Mutating a minibinder against a T9SS type A sorting domain

The surface covered by the binder was a stretch of beta sheet and its adjoining loops, where exposed hydrophobic side chains lay next to lysines and an accessible piece of strand backbone. It belonged to a T9SS type A sorting domain-containing protein from Ignavibacteriota, and the sequence used may represent just one domain of that protein. The binder was a 64-residue design with three helices. All structures and outcomes here came from computation, and none was measured.

Target sequence: MVAGFEQINEQAIRDTLASRCLNWLSENVVGIDDQGSLPLAFDLKQNYPNPFNPSTKIAFTLSEKSLTTLKVYDILGNEIITLINEEKPAGTYEVNFDASKLSSGVYLYKLQSNGLVQTRKMLMLK

Starting binder: SNFFEKLASLDPETRARVMALMAKLMDEAINEIEEKAAQNGGKISDKEFDRIMRKYERKNLKKL

Structure prediction before any mutation:
């Protein structure tokens, strides 16, 4: 933890609040599934910067452990590169994409995990 | 020669207009991909994904 985060964790209040939420939710007070988890969604975020030259960051979240791919396609539908092709646990991720060897253009990036798919476009301007 | 070489050879203003068109067509592809996924529990087959990408490839080439 950066010093500020340790002060927040040292604030037993933060941990107490998290524990209280988990305690109330873990016993399934209403319907089993809606309150008992801190949901990480399957979510592909917009790259930043966008437009970019020649590097950008792509962030995403996974809701569960699964084989995960992150692939980049050009406007002609050709797969240009696979940035991720491995099993990943639930969590938050960020990858760097270096397009220094690519032409200026519009590109699609596709996140796929457990069959779920999301896509976004990014704009490279040299 | 290839599409990207032609794009790079354009003057800056024309290139910006072509890239704006490309972005619009890519948005149409993404919207169709996400609509198909939504109809199938967030999933799309590789075959259907490729079909959509090829459809919009043809649209992009016609605009150039």
């Amino acid at each position: 933890m950066v010093a500020g985060f340790e002060q927040i964790n040292e604030q037993a209040i933060r941990d107490t609040l998290a524990s209280r939420c988990l305690n109330w939710l873990s016993e399934n007070v209403v319907g089993i599934d809606d309150q008992g988890s801190l949901p990480l969604a399957f979510d592909l975020k917009q790259n930043y910067p966008n437009p970019f030259n020649p590097s950008t960051k792509i962030a995403f979240t996974l809701s569960e452990k699964s084989l995960t791919t992150l692939k980049v396609y050009d406007i002609l539908g050709n797969e240009i590169i696979t940035l991720i092709n491995e099993e990943k646990p639930a969590g938050t991720y960020e990858v760097n994409f270096d397009a220094s060897k690519l032409s200026s253009g519009v590109y699609l990036y596709k996140l796929q995990s457990n069959g779920l798919v999301q896509t976004r476009k990014m704009l490279m301007l040299k | 020669s290839n599409f990207f070489e032609k794009l790079a050879s354009l003057d800056p203003e024309t290139r910006a207009r072509v890239m704006a068109l490309m972005a619009k067509l890519m948005d149409e592809a993404i919207n169709e991909i996400e609509e198909k996924a939504a109809q199938n529990g967030g999933k799309i087959s590789d075959k259907e994904f490729d079909r959509i990408m090829r459809k919009y490839e043809r649209k992009n080439l016609k605009k150039l």

Every mutation was made in the binder. Each mutant was built from the best design so far, called the template, and compared with it.

1. E57A shortened Glu57 in helix 3, which rested against the target's Leu76. The prediction was that, with this mutation included, the binder would underperform the template by a wide margin. No reliable bound arrangement emerged, so there were no new contacts to inspect. Alanine lacks both the reach and the charge of glutamate, and either might have mattered in this particular sequence.

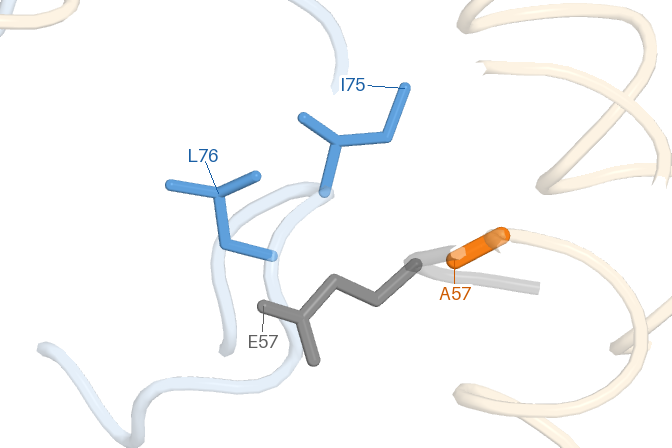
E57A beside target Ile75 and Leu76, with the old side chain in gray, the new one in orange and target residues in blue. Dashes in these pictures mark polar contacts in a single prediction; a bond that most other predictions lack is treated as absent in the text.

2. E57A was paired with N60Y, changing the binder residues that lay against target Leu76 and Ile75, respectively. With both mutations, the modelled binder held the target far less firmly and could not be placed on it with confidence. A large aromatic ring at position 60 evidently did not make up for E57A, although the tyrosine's own effect could not be separated out.

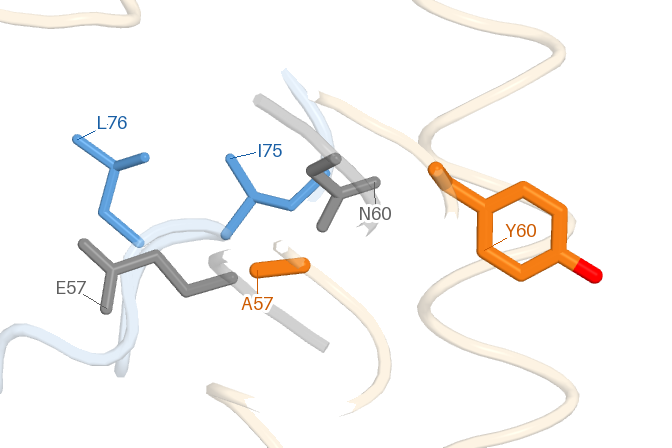
E57A and N60Y near target Ile75 and Leu76.

3. I44F enlarged a loop residue that touched target Val117, while F49D replaced a helix 3 ring lying on target Tyr73, Leu108 and Lys110. The model said the pair greatly weakened the interface, and it offered no dependable pose. Putting a carboxylate on a largely hydrophobic patch was a plausible cause, even with a lysine nearby, but crowding by the binder's Phe44 could also have contributed.

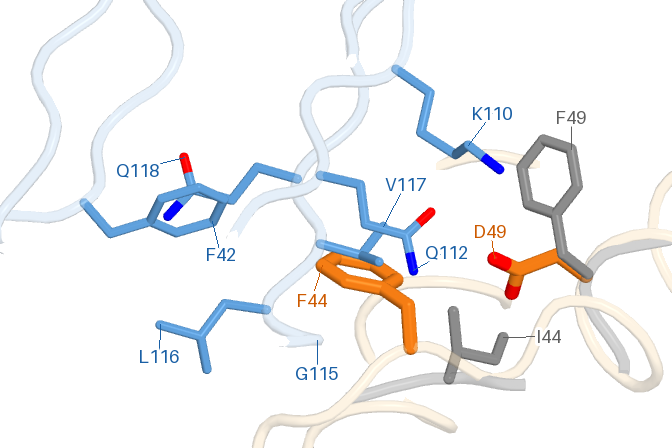
I44F and F49D with target residues including Lys110, Gln112, Leu116 and Val117.

4. A23D and E34D both fell in helix 2, where Ala23 touched target Lys121 and Glu34 hydrogen-bonded to the backbone of target Thr119. Relative to the template, they made the design a better predicted binder, and both were carried forward. Asp23 formed a salt bridge with Lys121 and met target Val106, whereas Asp34 only grazed Thr119. Elsewhere, the binder's Phe3 gained contact with target Leu76, its Phe4 lost target Asp74 and Ser103, and its Met19 lost target Gly105. The new charge pair looked the likelier benefit, though this mutant alone could not establish that.

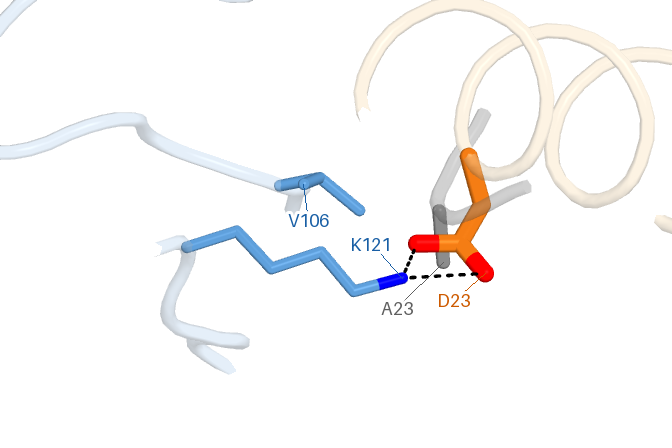
A23D beside target Val106 and Lys121.

5. M26L altered a helix 2 residue nestled among target Ile75, Val106, Leu108 and Lys121, and L61F altered a helix 3 contact with target Leu76. Modelled together, they appeared to impair binding severely, leaving the binder's position uncertain. Branched leucine may have fitted poorly where flexible methionine could adapt, or the ring at position 61 may have been too bulky.

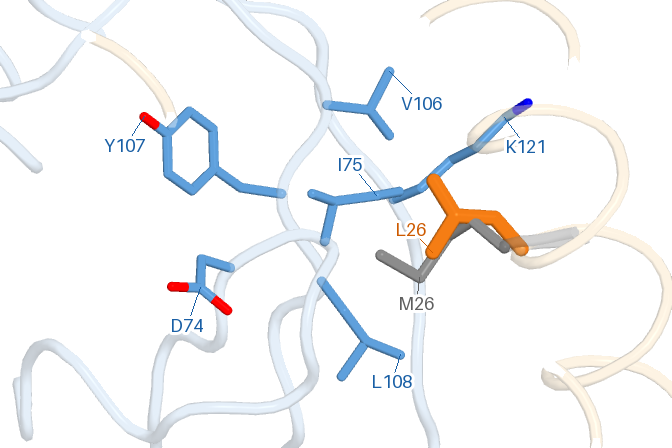
M26L among target residues including Ile75, Val106, Leu108 and Lys121.

6. I33V trimmed a helix 2 side chain that leaned on target Thr119, and L61Y replaced the leucine against target Leu76. As long as it carried this pair, the binder was expected to fall far short of the template. Both new residues barely reached those partners, and the binder's Asp23 lost contact with target Val106. Looser packing at either site could have been responsible. Tyrosine made less contact than leucine despite being larger, a reminder that size does not guarantee fit.

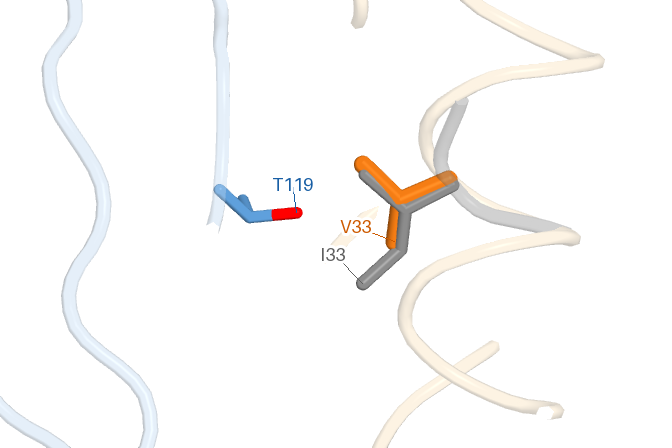
I33V next to target Thr119.

7. D46S changed a helix 3 aspartate that only brushed target Lys110 and Gln112, and L61F again changed the leucine on target Leu76. With these mutations, the binder was predicted to hold the target much less firmly, and no trustworthy complex was obtained. Every mutant with an aromatic residue at position 61 had now fared badly, which suggested a preference for leucine. Each had a second mutation, however, and here the loss of a negative charge near Lys110 might also have mattered.

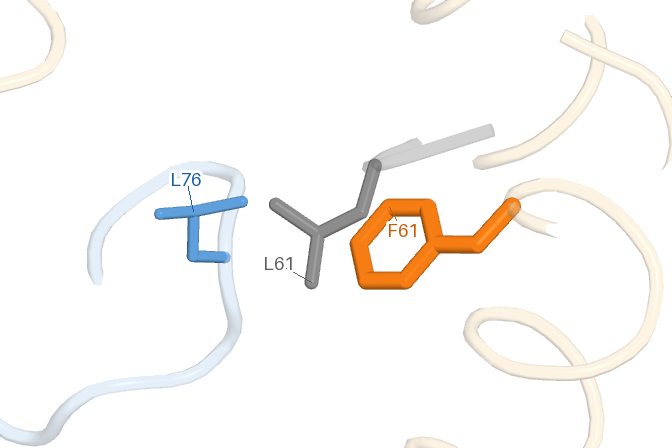
L61F next to target Leu76.

8. D46N neutralized the same peripheral aspartate, and F49V removed the ring that in this template covered target Tyr73 and Lys110. According to the model, the interface became much weaker, with no settled binding position. A short, branched valine probably could not span the surface that phenylalanine did, though a cost from Asn46 could not be excluded.

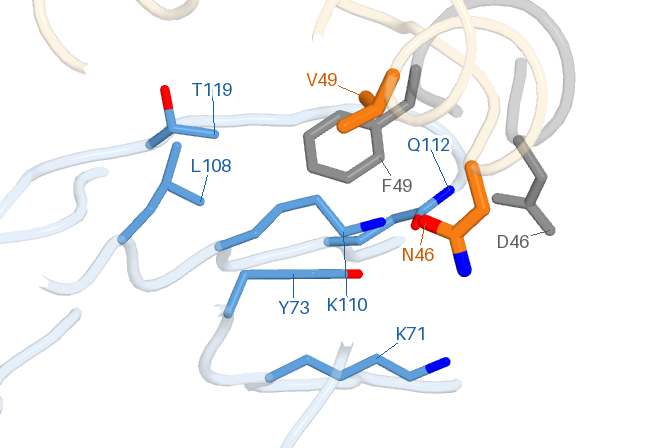
D46N and F49V with target residues including Tyr73, Leu108, Lys110 and Gln112.

9. G42S added a side chain to a loop glycine whose backbone hydrogen-bonded to that of target Val117, and E57D shortened the glutamate on target Leu76. Compared with the template, this was a far poorer binder in the prediction. Ser42 kept the backbone bond, but Asp57 only skimmed target Ile75 and Leu76. The binder's Asn60 lost a hydrogen bond to the Ile75 backbone, and its Asp23 lost target Val106. New contacts from binder Phe4, Met26 and Phe49 to target Ser103, Tyr107 and Leu108, respectively, did not compensate. Aspartate, a poor helix former, may have unsettled helix 3, or serine may have strained the loop.

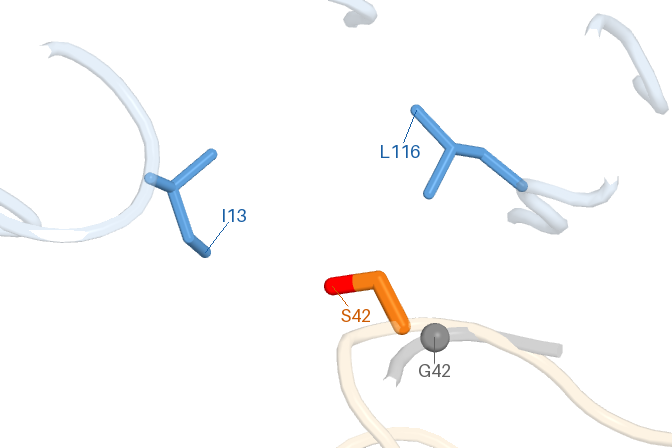
G42S with target Ile13 and Leu116.

10. I30W and E57F introduced two large aromatic residues. Ile30 in helix 2 had sat against target Leu108, Arg120 and Lys121, and Glu57 against target Leu76. When this combination was modelled, it appeared to damage binding badly, and no convincing pose was found. Tryptophan may have been too large for a position already close against the sheet, but Phe57 could have shared the blame.

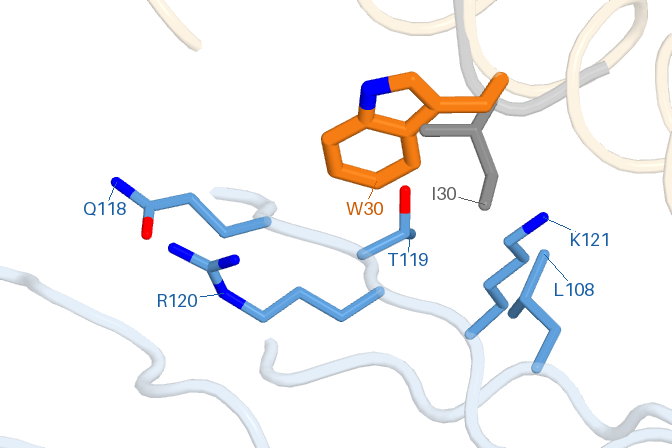
I30W facing target Leu108 and the stretch from Gln118 to Lys121.

11. F3H changed a helix 1 residue touching target Leu76, and K43Y changed a loop residue lying along target Gly115 and Leu116. With both included, the binder was predicted to trail the template by a long way. Its placement was too uncertain for contacts to be read. The more polar histidine might have been a worse partner for leucine, although neither mutation was tested alone.

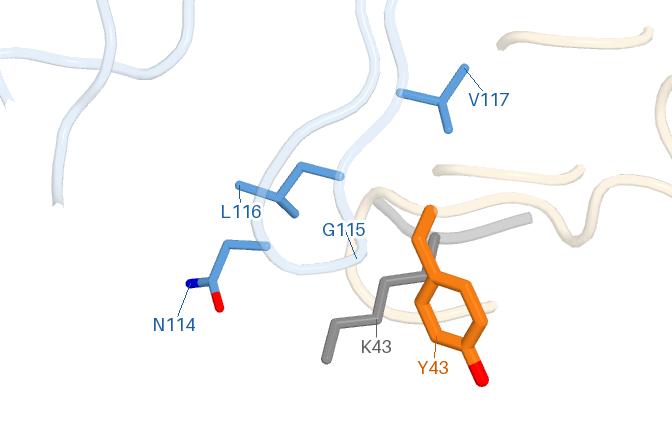
K43Y beside target Asn114, Gly115, Leu116 and Val117.

12. D34E restored the original glutamate where Asp34 had been only marginally in touch with target Thr119. With it, the modelled binder held the target more firmly and became the template. Glu34 itself still hardly met Thr119, but binder Phe4, Met26 and Asn60 gained packing against target Asp74, Tyr107 and Ile75, respectively, so the benefit may have been indirect. This design differed from the start only by A23D, which identified that mutation as the useful half of mutant 4.

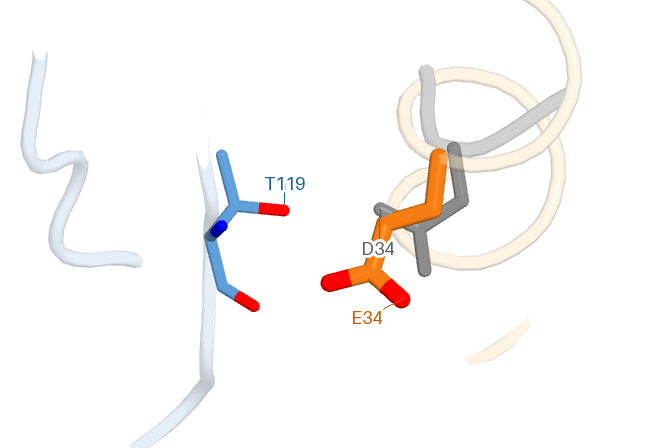
D34E next to target Thr119.

13. E34A cut back that same glutamate, with its faint contact to target Thr119. The model indicated a sharply weakened interface and gave no reliable pose. The contacts did not explain so large a loss. Since alanine favors helices, helix stability alone was an unlikely reason, and a longer-range effect of the negative charge seemed more consistent with both acidic residues being tolerated.

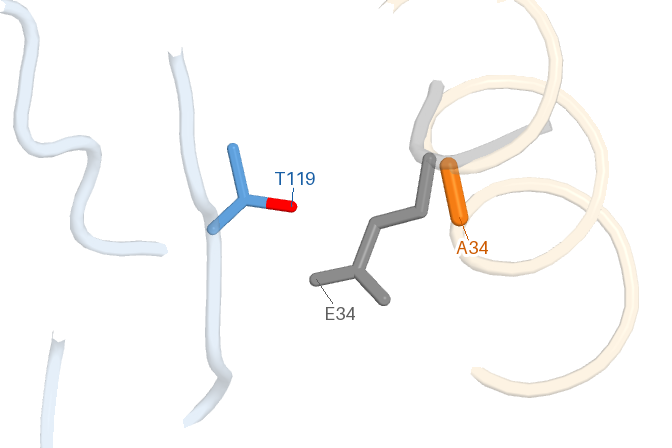
E34A next to target Thr119.

14. E34W replaced the glutamate near target Thr119, and F49M replaced the ring on target Tyr73 and Lys110. Relative to the template, they made the design a much poorer predicted binder, without a well-defined complex. Losing the acid at position 34 might have been enough, judging by mutant 13, so little could be concluded about methionine at position 49.

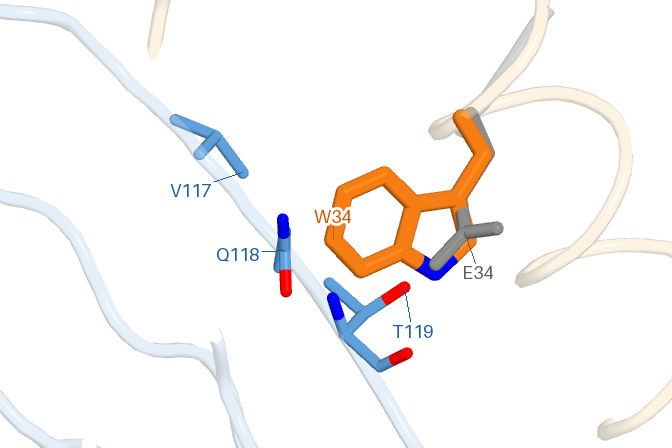
E34W alongside target Val117, Gln118 and Thr119.

15. D27A removed a helix 2 carboxylate that lay against target Lys121 and formed a salt bridge with it. This single mutation was modelled and appeared to impair binding heavily. The binder could no longer be positioned with confidence. The lost salt bridge was the likely cause, and the binder's Asp23, one helical turn away, apparently could not stand in for it.

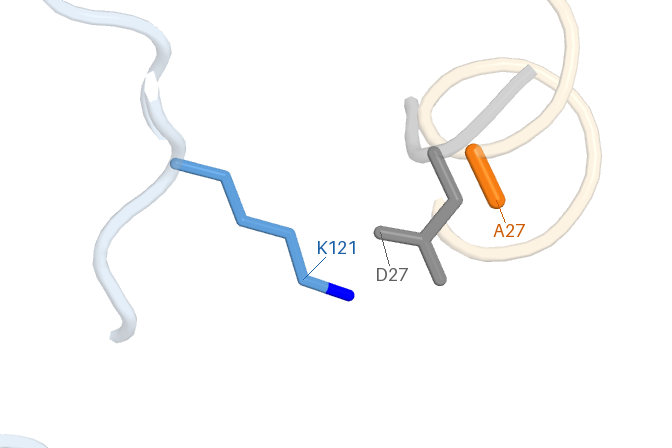
D27A beside target Lys121.

16. E57A shortened the glutamate on target Leu76, and K63L replaced a helix 3 lysine that had no lasting contact with the target. As long as both were included, the binder was expected to outbind the template, and both were kept. Ala57 still reached Leu76, Leu63 made no consistent target contact, and the binder's Met26 lost target Tyr107 and Lys121. These contacts did not account for the gain. E57A had been very costly in mutant 1, so its effect probably depended on context. Asp23 may have anchored the binder well enough to tolerate it, or Leu63 may have stabilized the binder's own fold.

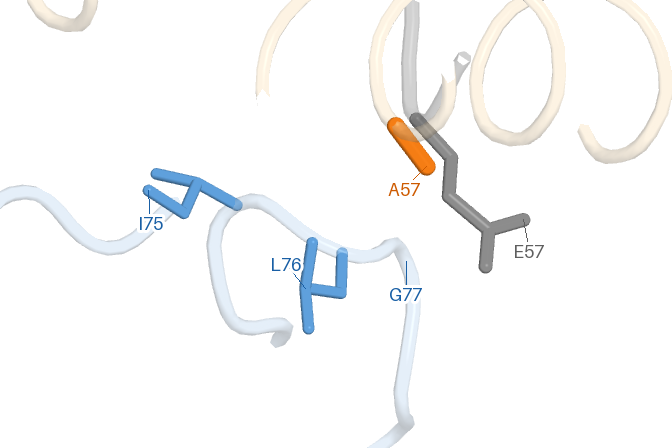
E57A near target Ile75, Leu76 and Gly77.

17. D23E lengthened the aspartate that touched target Val106 and engaged target Lys121 through packing, a salt bridge and a backbone hydrogen bond. With this mutation, the binder was predicted to hold the target about as firmly, and the template stayed unchanged. Glu23 retained the Val106 contact and the salt bridge but not the other links to Lys121, suggesting that charge mattered more here than exact length.

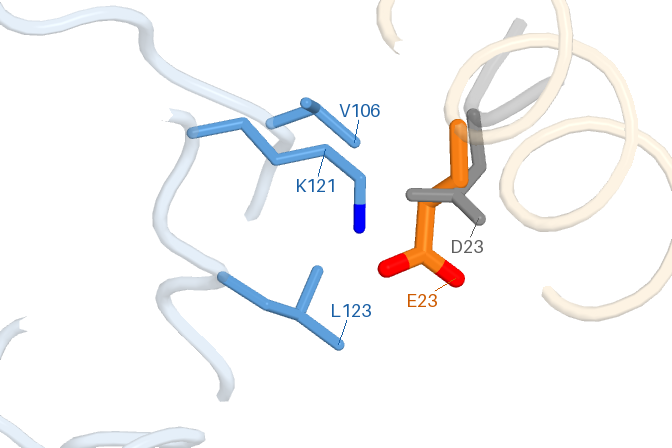
D23E with target Val106, Lys121 and Leu123.

The best design overall was mutant 16, which carried A23D, E57A and K63L and was predicted to bind far better than the start.

Final binder: SNFFEKLASLDPETRARVMALMDKLMDEAINEIEEKAAQNGGKISDKEFDRIMRKYARKNLKLL

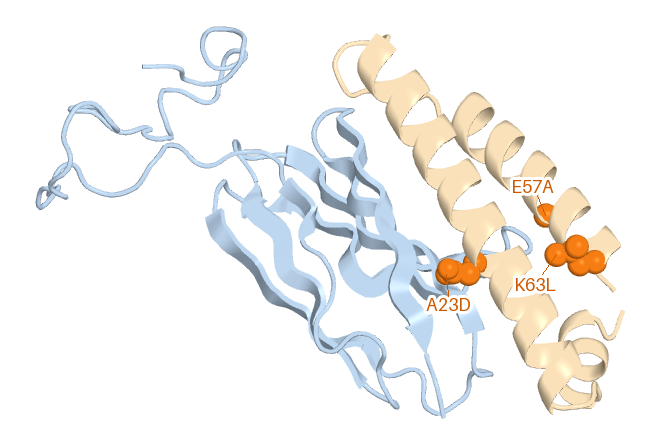
The final complex, with the target in pale blue, the binder in pale orange and the side chains changed by A23D, E57A and K63L as orange spheres.

What the predictions favored most clearly was negative charge on helix 2 facing target Lys121, supplied by Asp27 together with either aspartate or glutamate at position 23. They also preferred glutamate at binder position 34, despite its slight direct contact.

Around those charges, the favored interface was mostly hydrophobic. Binder Met26 and Ile30 lay on the sheet around target Leu108, joined by binder Met53, while Phe49 covered target Tyr73 and Lys110. Binder Phe3, Phe4, Met22, Ala57 and Leu61 surrounded the target's Ile75 and Leu76 loop. Hydrogen bonds to the target backbone ran from binder Asn60 to Ile75 and from binder Gly42 to Val117, with the binder's Lys43 and Ile44 packing beside the latter bond.

The predictions argued against removing the acids at binder positions 27 and 34. More tentatively, because the evidence came from paired mutations, they disfavored replacing Phe49 or Met26 and putting aromatic bulk at positions 30 or 61. Alanine at position 57 was favored only in the company of Asp23 and Leu63.